The binder covers a mostly helical surface of a LysR family transcriptional regulator from the PVC group of bacteria. A tyrosine and a tryptophan lie at the heart of this surface, bordered by lysines, an arginine and a short strand.

Target sequence: MLQMTTTLSEVKPKCKLWLTSQTRQSPFGDGKWRLLKAIDQTGSLKAATELLGISYRKAWGDLKNVQTLLGADLIEKHRGGKQGGTTCLTPLGKKWLDAYTNFRSDIDTAMTTAYDKHIKELNTN

Starting minibinder, 73 residues: MSEIEIIKKLVELLKELYEKNPKMENDYLFVIEEAEDFFEEYEKNGNKISKKDLIDFLLFLIDIYEDFEKKFQ

The two are predicted to dock like this:
């Protein structure tokens, strides 16, 4: 016999999502997706790290690992004269950002549907 | 010596090592260019860059320098 409270009616399902392979030690997933998104939004790796609250060491390491796994660059510098360059996504980087965004969205929808169907009905409200 | 002055010195050392080792990975050149962008941002908005961020970037550059030394002696 399970006793439920109104706090369960305010609960939402959550998941971490990542792609992996048999040899993968640093998989592409939610973290690298947010990093690419932040770089695209800010035009700067440094600004992206500030937005995400992560170190430059972690951001660079994550990018290096995923680019090594893919065998191609996801970010590149565009020279902006003497004031330095802008960091942008490559065409492949934009494709990964867009594809993963849609993938994440579809999973979030499925997760909410499954929660509503199987878990949410345990609430007595 | 301030953290930004130490960063500048490390970047100069990295540039010298890169020039002497033309087969270095392009990743080191990207890092050098990122550091130059960091200097430019510091000159424009230094009061928005915390000491924590300066130390974080400094530690990152030290890691890069040590990695370079391990690979190319």
């Amino acid at each position: 016999m399970l006793q439920m409270t109104t706090t369960l009616s305010e609960v939402k399902p959550k998941c971490k999502l990542w792609l992996t392979s048999q040899t993968r030690q640093s998989p592409f997933g939610d973290g690298k997706w947010r990093l690419l998104k932040a770089i695209d939004q800010t035009g700067s790796l440094k600004a992206a790290t500030e937005l995400l609250g992560i170190s430059y060491r972690k951001a660079w390491g994550d990018l290096k690992n995923v680019q090594t796994l893919l065998g191609a660059d996801l970010i590149e510098k565009h020279r902006g004269g003497k004031q330095g360059g802008t960091t942008c996504l490559t065409p492949l980087g934009k494709k990964w950002l867009d594809a993963y965004t849609n993938f994440r969205s579809d999973i979030d929808t499925a997760m909410t549907t499954a929660y509503d169907k199987h878990i949410k009905e345990l609430n007595t409200n | 010596m301030s953290e930004i002055e130490i960063i500048k010195k490390l970047v100069e050392l990295l540039k010298e090592l890169y020039e002497k080792n033309p087969k270095m990975e392009n990743d080191y050149l990207f890092v050098i260019e990122e550091a130059e962008d960091f200097f430019e941002e510091y000159e424009k908005n230094g009061n928005k860059i915390s000491k924590k961020d300066l130390i974080d970037f400094l530690l990152f550059l030290i890691d890069i320098y040590e990695d370079f030394e391990k690979k190319f002696q």

All structures, and every gain or loss in binding, are computed predictions that no measurement has confirmed.

The binder uses its second and third helices. Its Phe30, Val31, Phe57 and Phe60 cover the patch formed by target Tyr56 and Trp60, while its acidic side chains pair with target Arg57, Lys64, Lys77 and Arg79. Each design applies swaps to the parent sequence, the best one so far, and is compared with it.

## Design 1

With F30I, E33Q and F60M, the design scores below the parent sequence. In the parent, binder Phe30 and Phe60 both lie against target Trp60, and binder Glu33 forms a salt bridge with target Arg79. Removing both rings may leave the tryptophan poorly covered, but the variant cannot be placed reliably enough to tell.

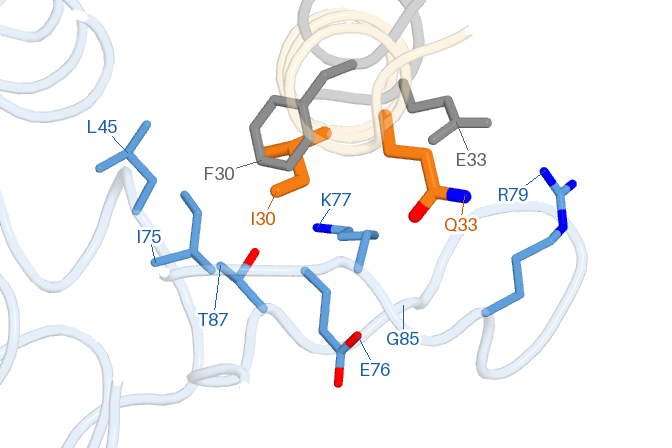
F30I and E33Q near target Ile75, Lys77 and Arg79, with old side chains gray, new ones orange and target residues blue. Each close-up shows one of several predicted models, with close polar atoms joined by dashes; a bond that most other predictions lack is treated as absent in the text.

## Design 2

F57M, I64V and K71E together score below the parent and yield no dependable binding mode. Of the three original binder residues, only Phe57 has a substantial contact, with target Tyr56, so loss of that aromatic pairing is a possible cause.

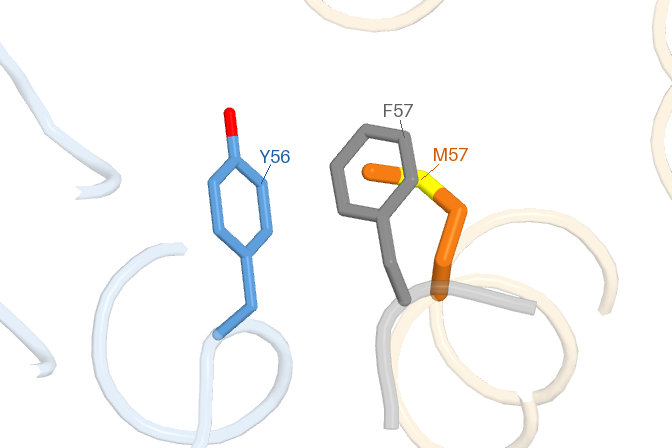
F57M beside target Tyr56.

## Design 3

The combination of F30Y, D37G and F60L scores below the parent. It alters both binder rings on target Trp60 and removes Asp37, which pairs with target Lys77 and hydrogen-bonds to the backbone of target Gly85. Glycine also tends to loosen helices, though the new contacts are uncertain.

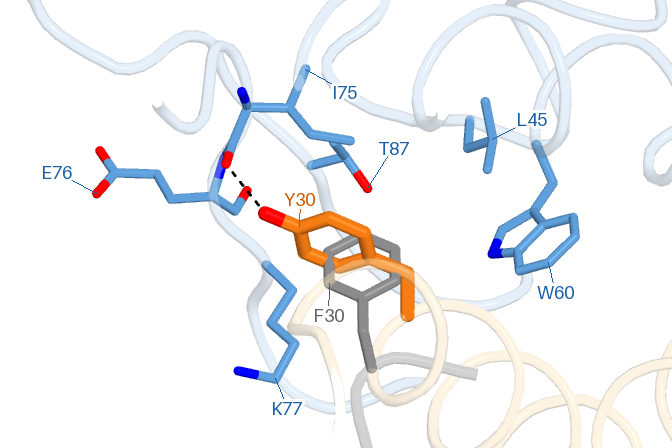
F30Y among target Trp60, Ile75 and Lys77.

## Design 4

E33Q, I64V and D67F produce a design that scores above the parent. Binder Gln33 gives up the salt bridge to target Arg79 but stays against target Lys77. Val64 rests on target Trp60, which the isoleucine only grazes, and Phe67 reaches target Lys64, where the aspartate has no lasting contact. Added nonpolar packing along the third helix may outweigh the lost charge pair and some contacts lost along the second. All three swaps carry forward.

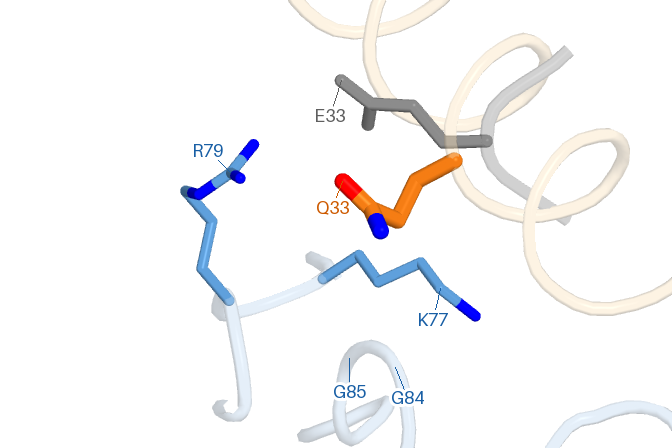
E33Q near target Lys77 and Arg79.

## Design 5

Carrying K48E, D53K and F68M, the binder scores below its parent. Its positions 48 and 68 remain off the interface, while the new Lys53 approaches target Lys46. Repulsion is conceivable, but its effect cannot be separated from changes within the binder.

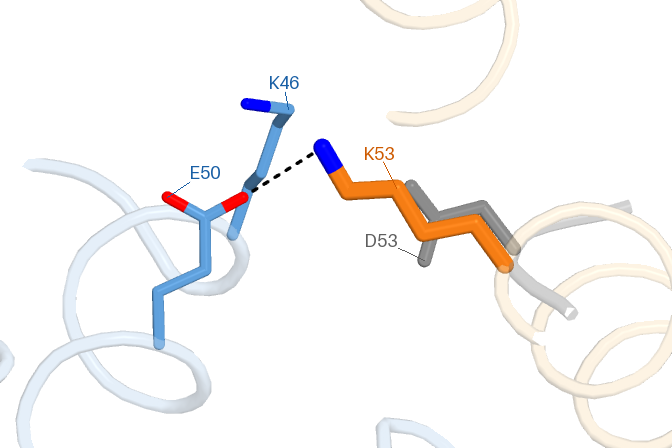
D53K with target Lys46 and Glu50.

## Design 6

E34N, E40R and K71I score far below the parent, with no reliable placement on the target. Binder Glu34 in the parent hydrogen-bonds to target Tyr56 and pairs with target Lys77, whereas the other two positions make little or no contact. A shorter, neutral asparagine may be unable to sustain that arrangement.

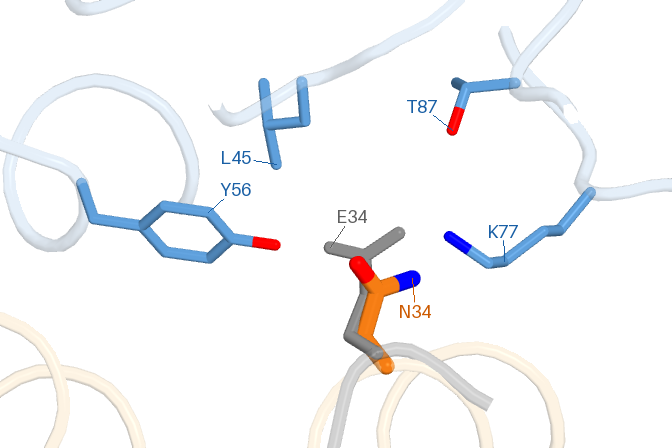
E34N, laid onto the parent's pose, near target Tyr56 and Lys77.

## Design 7

Pairing V31Y with D56E puts the score far below the parent's. Binder Val31 sits at the edge of target Trp60, and binder Asp56 hydrogen-bonds to the backbone of target Tyr56. Tyrosine could crowd the first site and the longer glutamate could overshoot the second, but the modelled complex is too uncertain to show either.

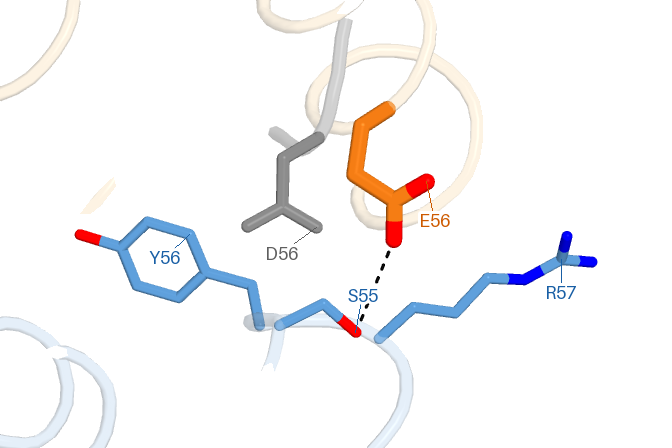
D56E beside target Ser55, Tyr56 and Arg57.

## Design 8

The design with D27T, V31A and F57M scores below the parent. Binder Thr27 and Ala31 both contact target Trp60, but the salt bridge from position 27 to target Lys64 disappears. Met57 only brushes target Tyr56, and neighboring binder Asp56 loses its packing and backbone hydrogen bond there. A new salt bridge from binder Asp53 to target Lys46 apparently does not compensate.

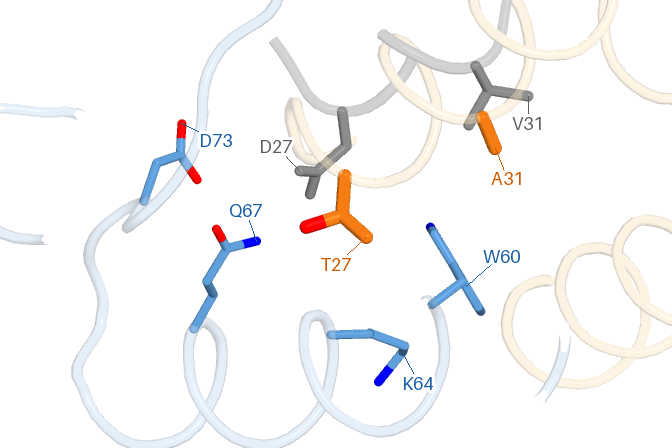
D27T and V31A near target Trp60 and Lys64.

## Design 9

After E41D, L59F and F67S, the score falls below the parent's. Binder Phe59 meets target Arg57 as the leucine does, but Ser67 no longer reaches target Lys64, and Asp41 loses a faint contact with target Lys46. The missing ring at position 67 is a plausible contributor.

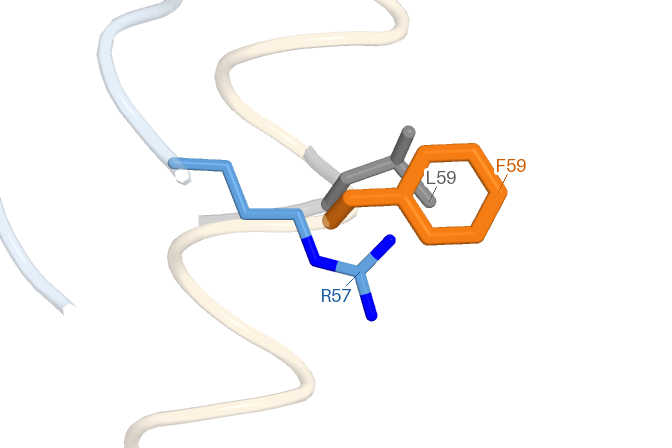
L59F beside target Arg57.

## Design 10

E34Q, E41P and L59P leave the design scoring far below the parent, without a trustworthy pose. Binder position 34 loses the charge that pairs with target Lys77, and each interface helix receives a proline. Lacking a backbone amide hydrogen, proline probably distorts these helices, including where binder Leu59 meets target Arg57.

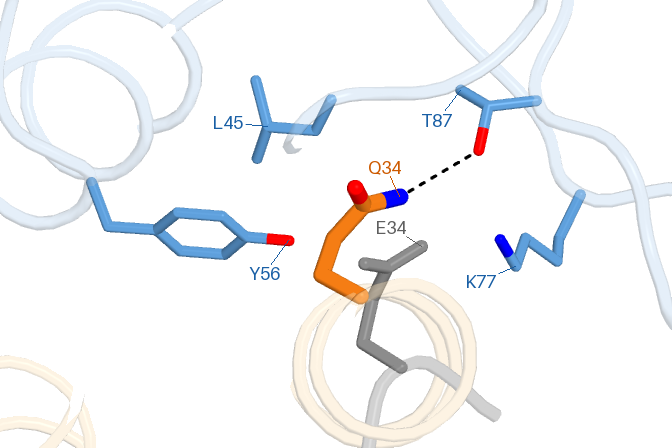
E34Q near target Tyr56 and Lys77.

## Design 11

With F30I and E69K, the binder scores above its parent. Ile30 keeps the phenylalanine's contacts with target Ile75 and Lys77 and trades target Leu45 for Glu76 and Thr87, suggesting a closer fit to the strand. Binder Asn26 and Leu29 also settle against the strand, although binder Glu34 and Asp37 lose their salt bridges to target Lys77. The new Lys69 makes no steady contact. Both swaps are retained.

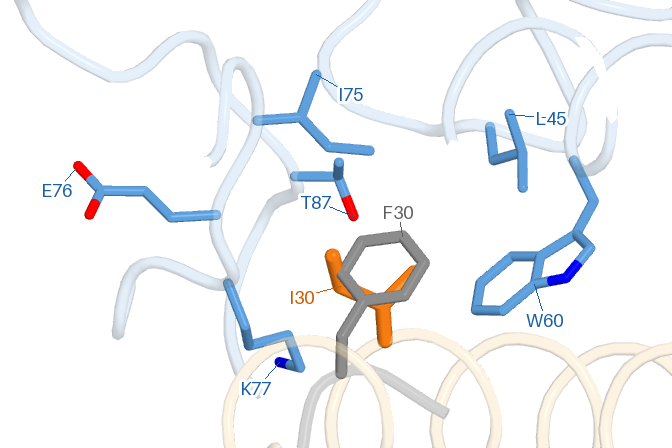
F30I with target Ile75, Glu76, Lys77 and Thr87.

## Design 12

V31M, L59M and V64P score far below the parent. They replace two binder valines resting on target Trp60 and the leucine on target Arg57. The new arrangement is unresolved, but a proline in the third helix could well disrupt this packing.

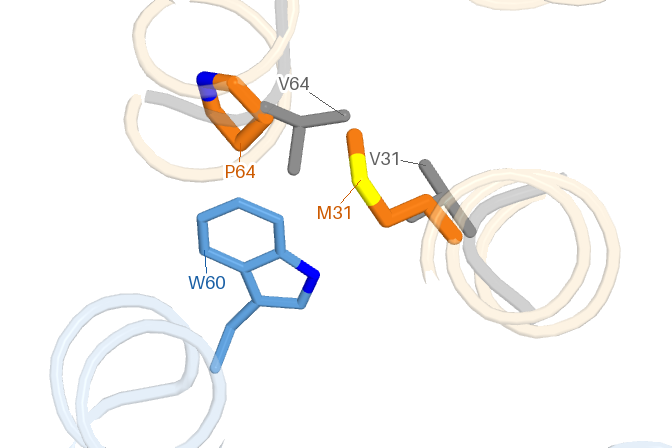
V31M and V64P around target Trp60.

## Design 13

Combining I30A, F57Q and F60Y gives a score far below the parent's and no credible pose. Alanine shrinks the side chain facing the target strand, glutamine replaces a ring on target Tyr56, and tyrosine adds a hydroxyl near target Trp60. Each could erode the nonpolar core of the interface.

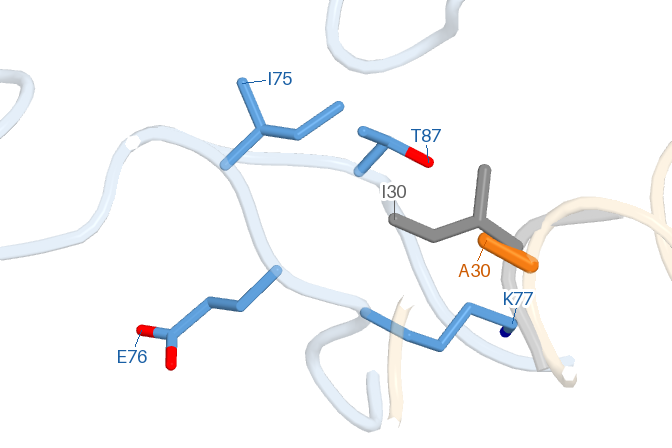
I30A, laid onto the parent's pose, near target Ile75, Glu76 and Lys77.

## Design 14

D53K alone scores about level with the parent and is not kept. The lysine forms a salt bridge with target Glu50, where the aspartate has no stable partner. Such peripheral charge pairs may gain little because water competes for both groups.

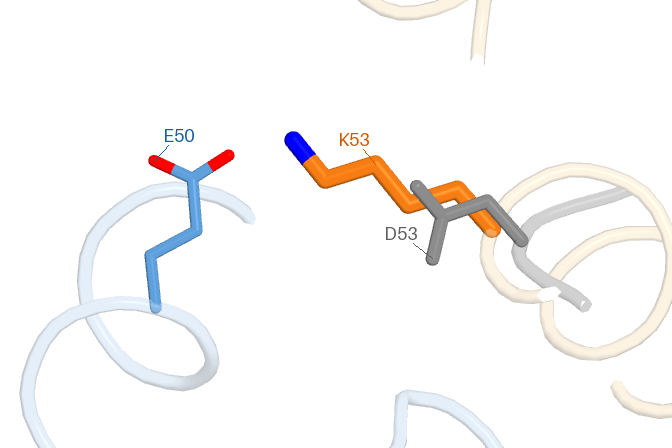
D53K beside target Glu50.

## Design 15

The single swap E34T scores above the parent and carries forward. In this parent, binder Glu34 hydrogen-bonds to target Tyr56 and the backbone of target Leu45 and Lys46. Threonine keeps only the packing on that tyrosine, but binder Asp37 and Glu41 now contact target Lys46, and binder Phe67 reaches target Trp60. A compact side chain may let the helices sit closer. The earlier asparagine and glutamine are not direct comparisons, since they come with other swaps in a parent where Glu34 still pairs with target Lys77.

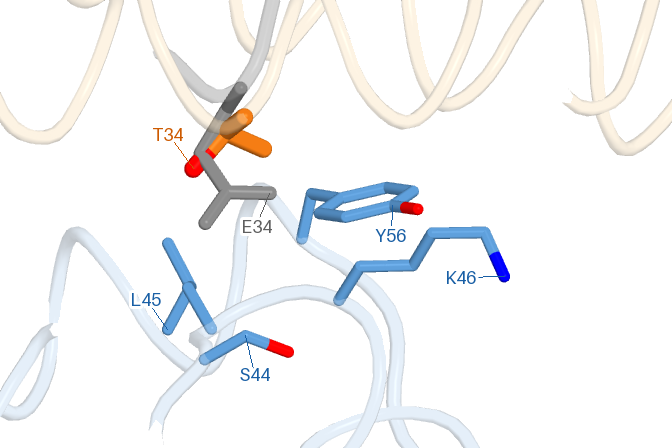
E34T near target Leu45, Lys46 and Tyr56.

## Design 16

E40K, L58V and F60M lift the score above the parent's, and all are kept. Binder Met60 preserves the ring's contacts with target Tyr56, Arg57 and Trp60, while binder Lys40 grazes target Gln83 and binder Val58 stays off the interface. Binder Thr34 shifts from target Tyr56 to Lys46, where binder Phe38 joins it. These contacts do not single out a cause.

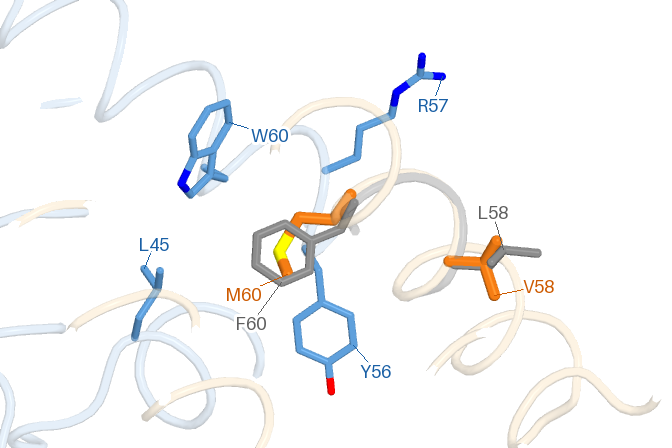
F60M and L58V with target Tyr56, Arg57 and Trp60.

## Design 17

With Q33H and E41M, the design scores far below the parent. Binder His33 adds contacts with target Ser44, Thr86 and Thr87, including a hydrogen bond to the last. Met41 still touches target Lys46 but cannot form the glutamate's salt bridge, and binder Thr34 and Phe38 leave that lysine. Its surroundings may matter more than the added contacts.

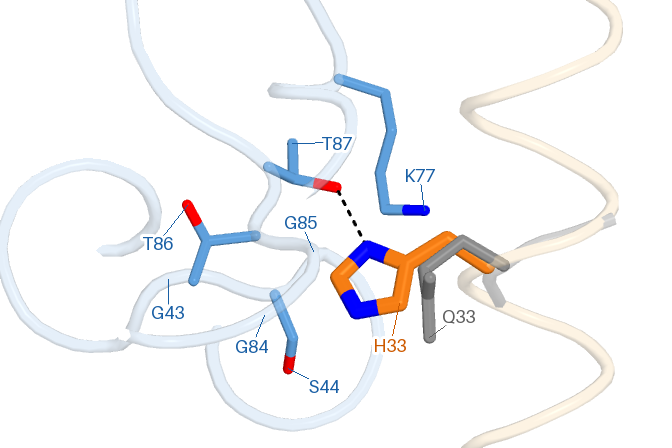
Q33H among target Ser44, Lys77, Thr86 and Thr87.

## Design 18

E25K, L29D and F68M leave the score roughly unchanged and are not adopted. Binder Asp29 lies against target Lys77 just as the leucine does, and binder positions 25 and 68 have no steady contact before or after.

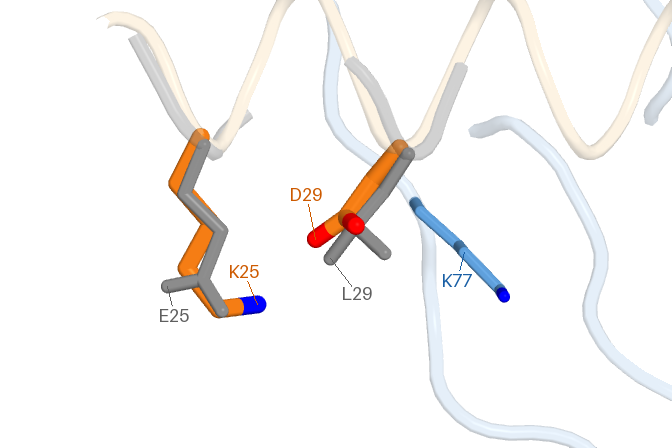
L29D and E25K with target Lys77.

## The best design

Design 16 is the best overall, scoring far above the start with a confidently predicted interface. It carries F30I, E33Q, E34T, E40K, L58V, F60M, I64V, D67F and E69K.

Final sequence: MSEIEIIKKLVELLKELYEKNPKMENDYLIVIQTAEDFFKEYEKNGNKISKKDLIDFVLMLIDVYEFFKKKFQ

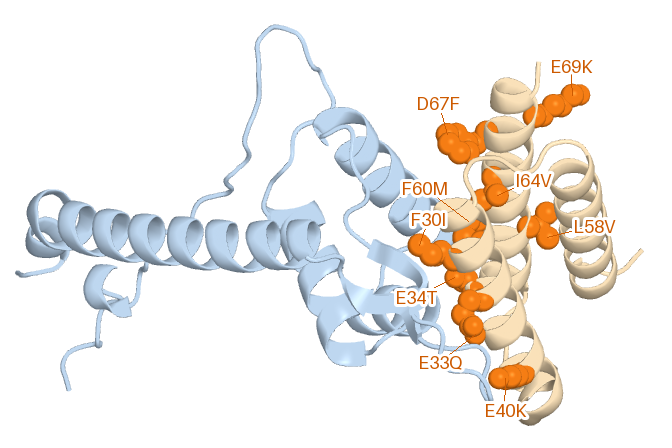
The final complex, with the target pale blue, the binder pale orange and side chains that differ from the start as orange spheres.

## What the target favors

The predictions favor nonpolar cover for target Tyr56 and Trp60, supplied by a ring at binder position 57, valines at 31 and 64, and methionine or phenylalanine at 60. On the flanks, they favor binder Ile30 against the target strand, Phe67 against target Lys64 and a compact Thr34, the only gain isolated by a single swap.

The best model also keeps binder acids at 27, 41 and 63, paired with target Lys64, Lys46 and Arg57 respectively, and binder Asp56 on the target backbone. Salt bridges to target Lys77 and Arg79 appear dispensable, and one to target Glu50 brings no predicted benefit.

Although the evidence comes from combined swaps, the predictions argue against proline or glycine in the interface helices, bulky residues at binder position 31, removing the rings at 57 or 67, and loosening the contacts around target Lys46.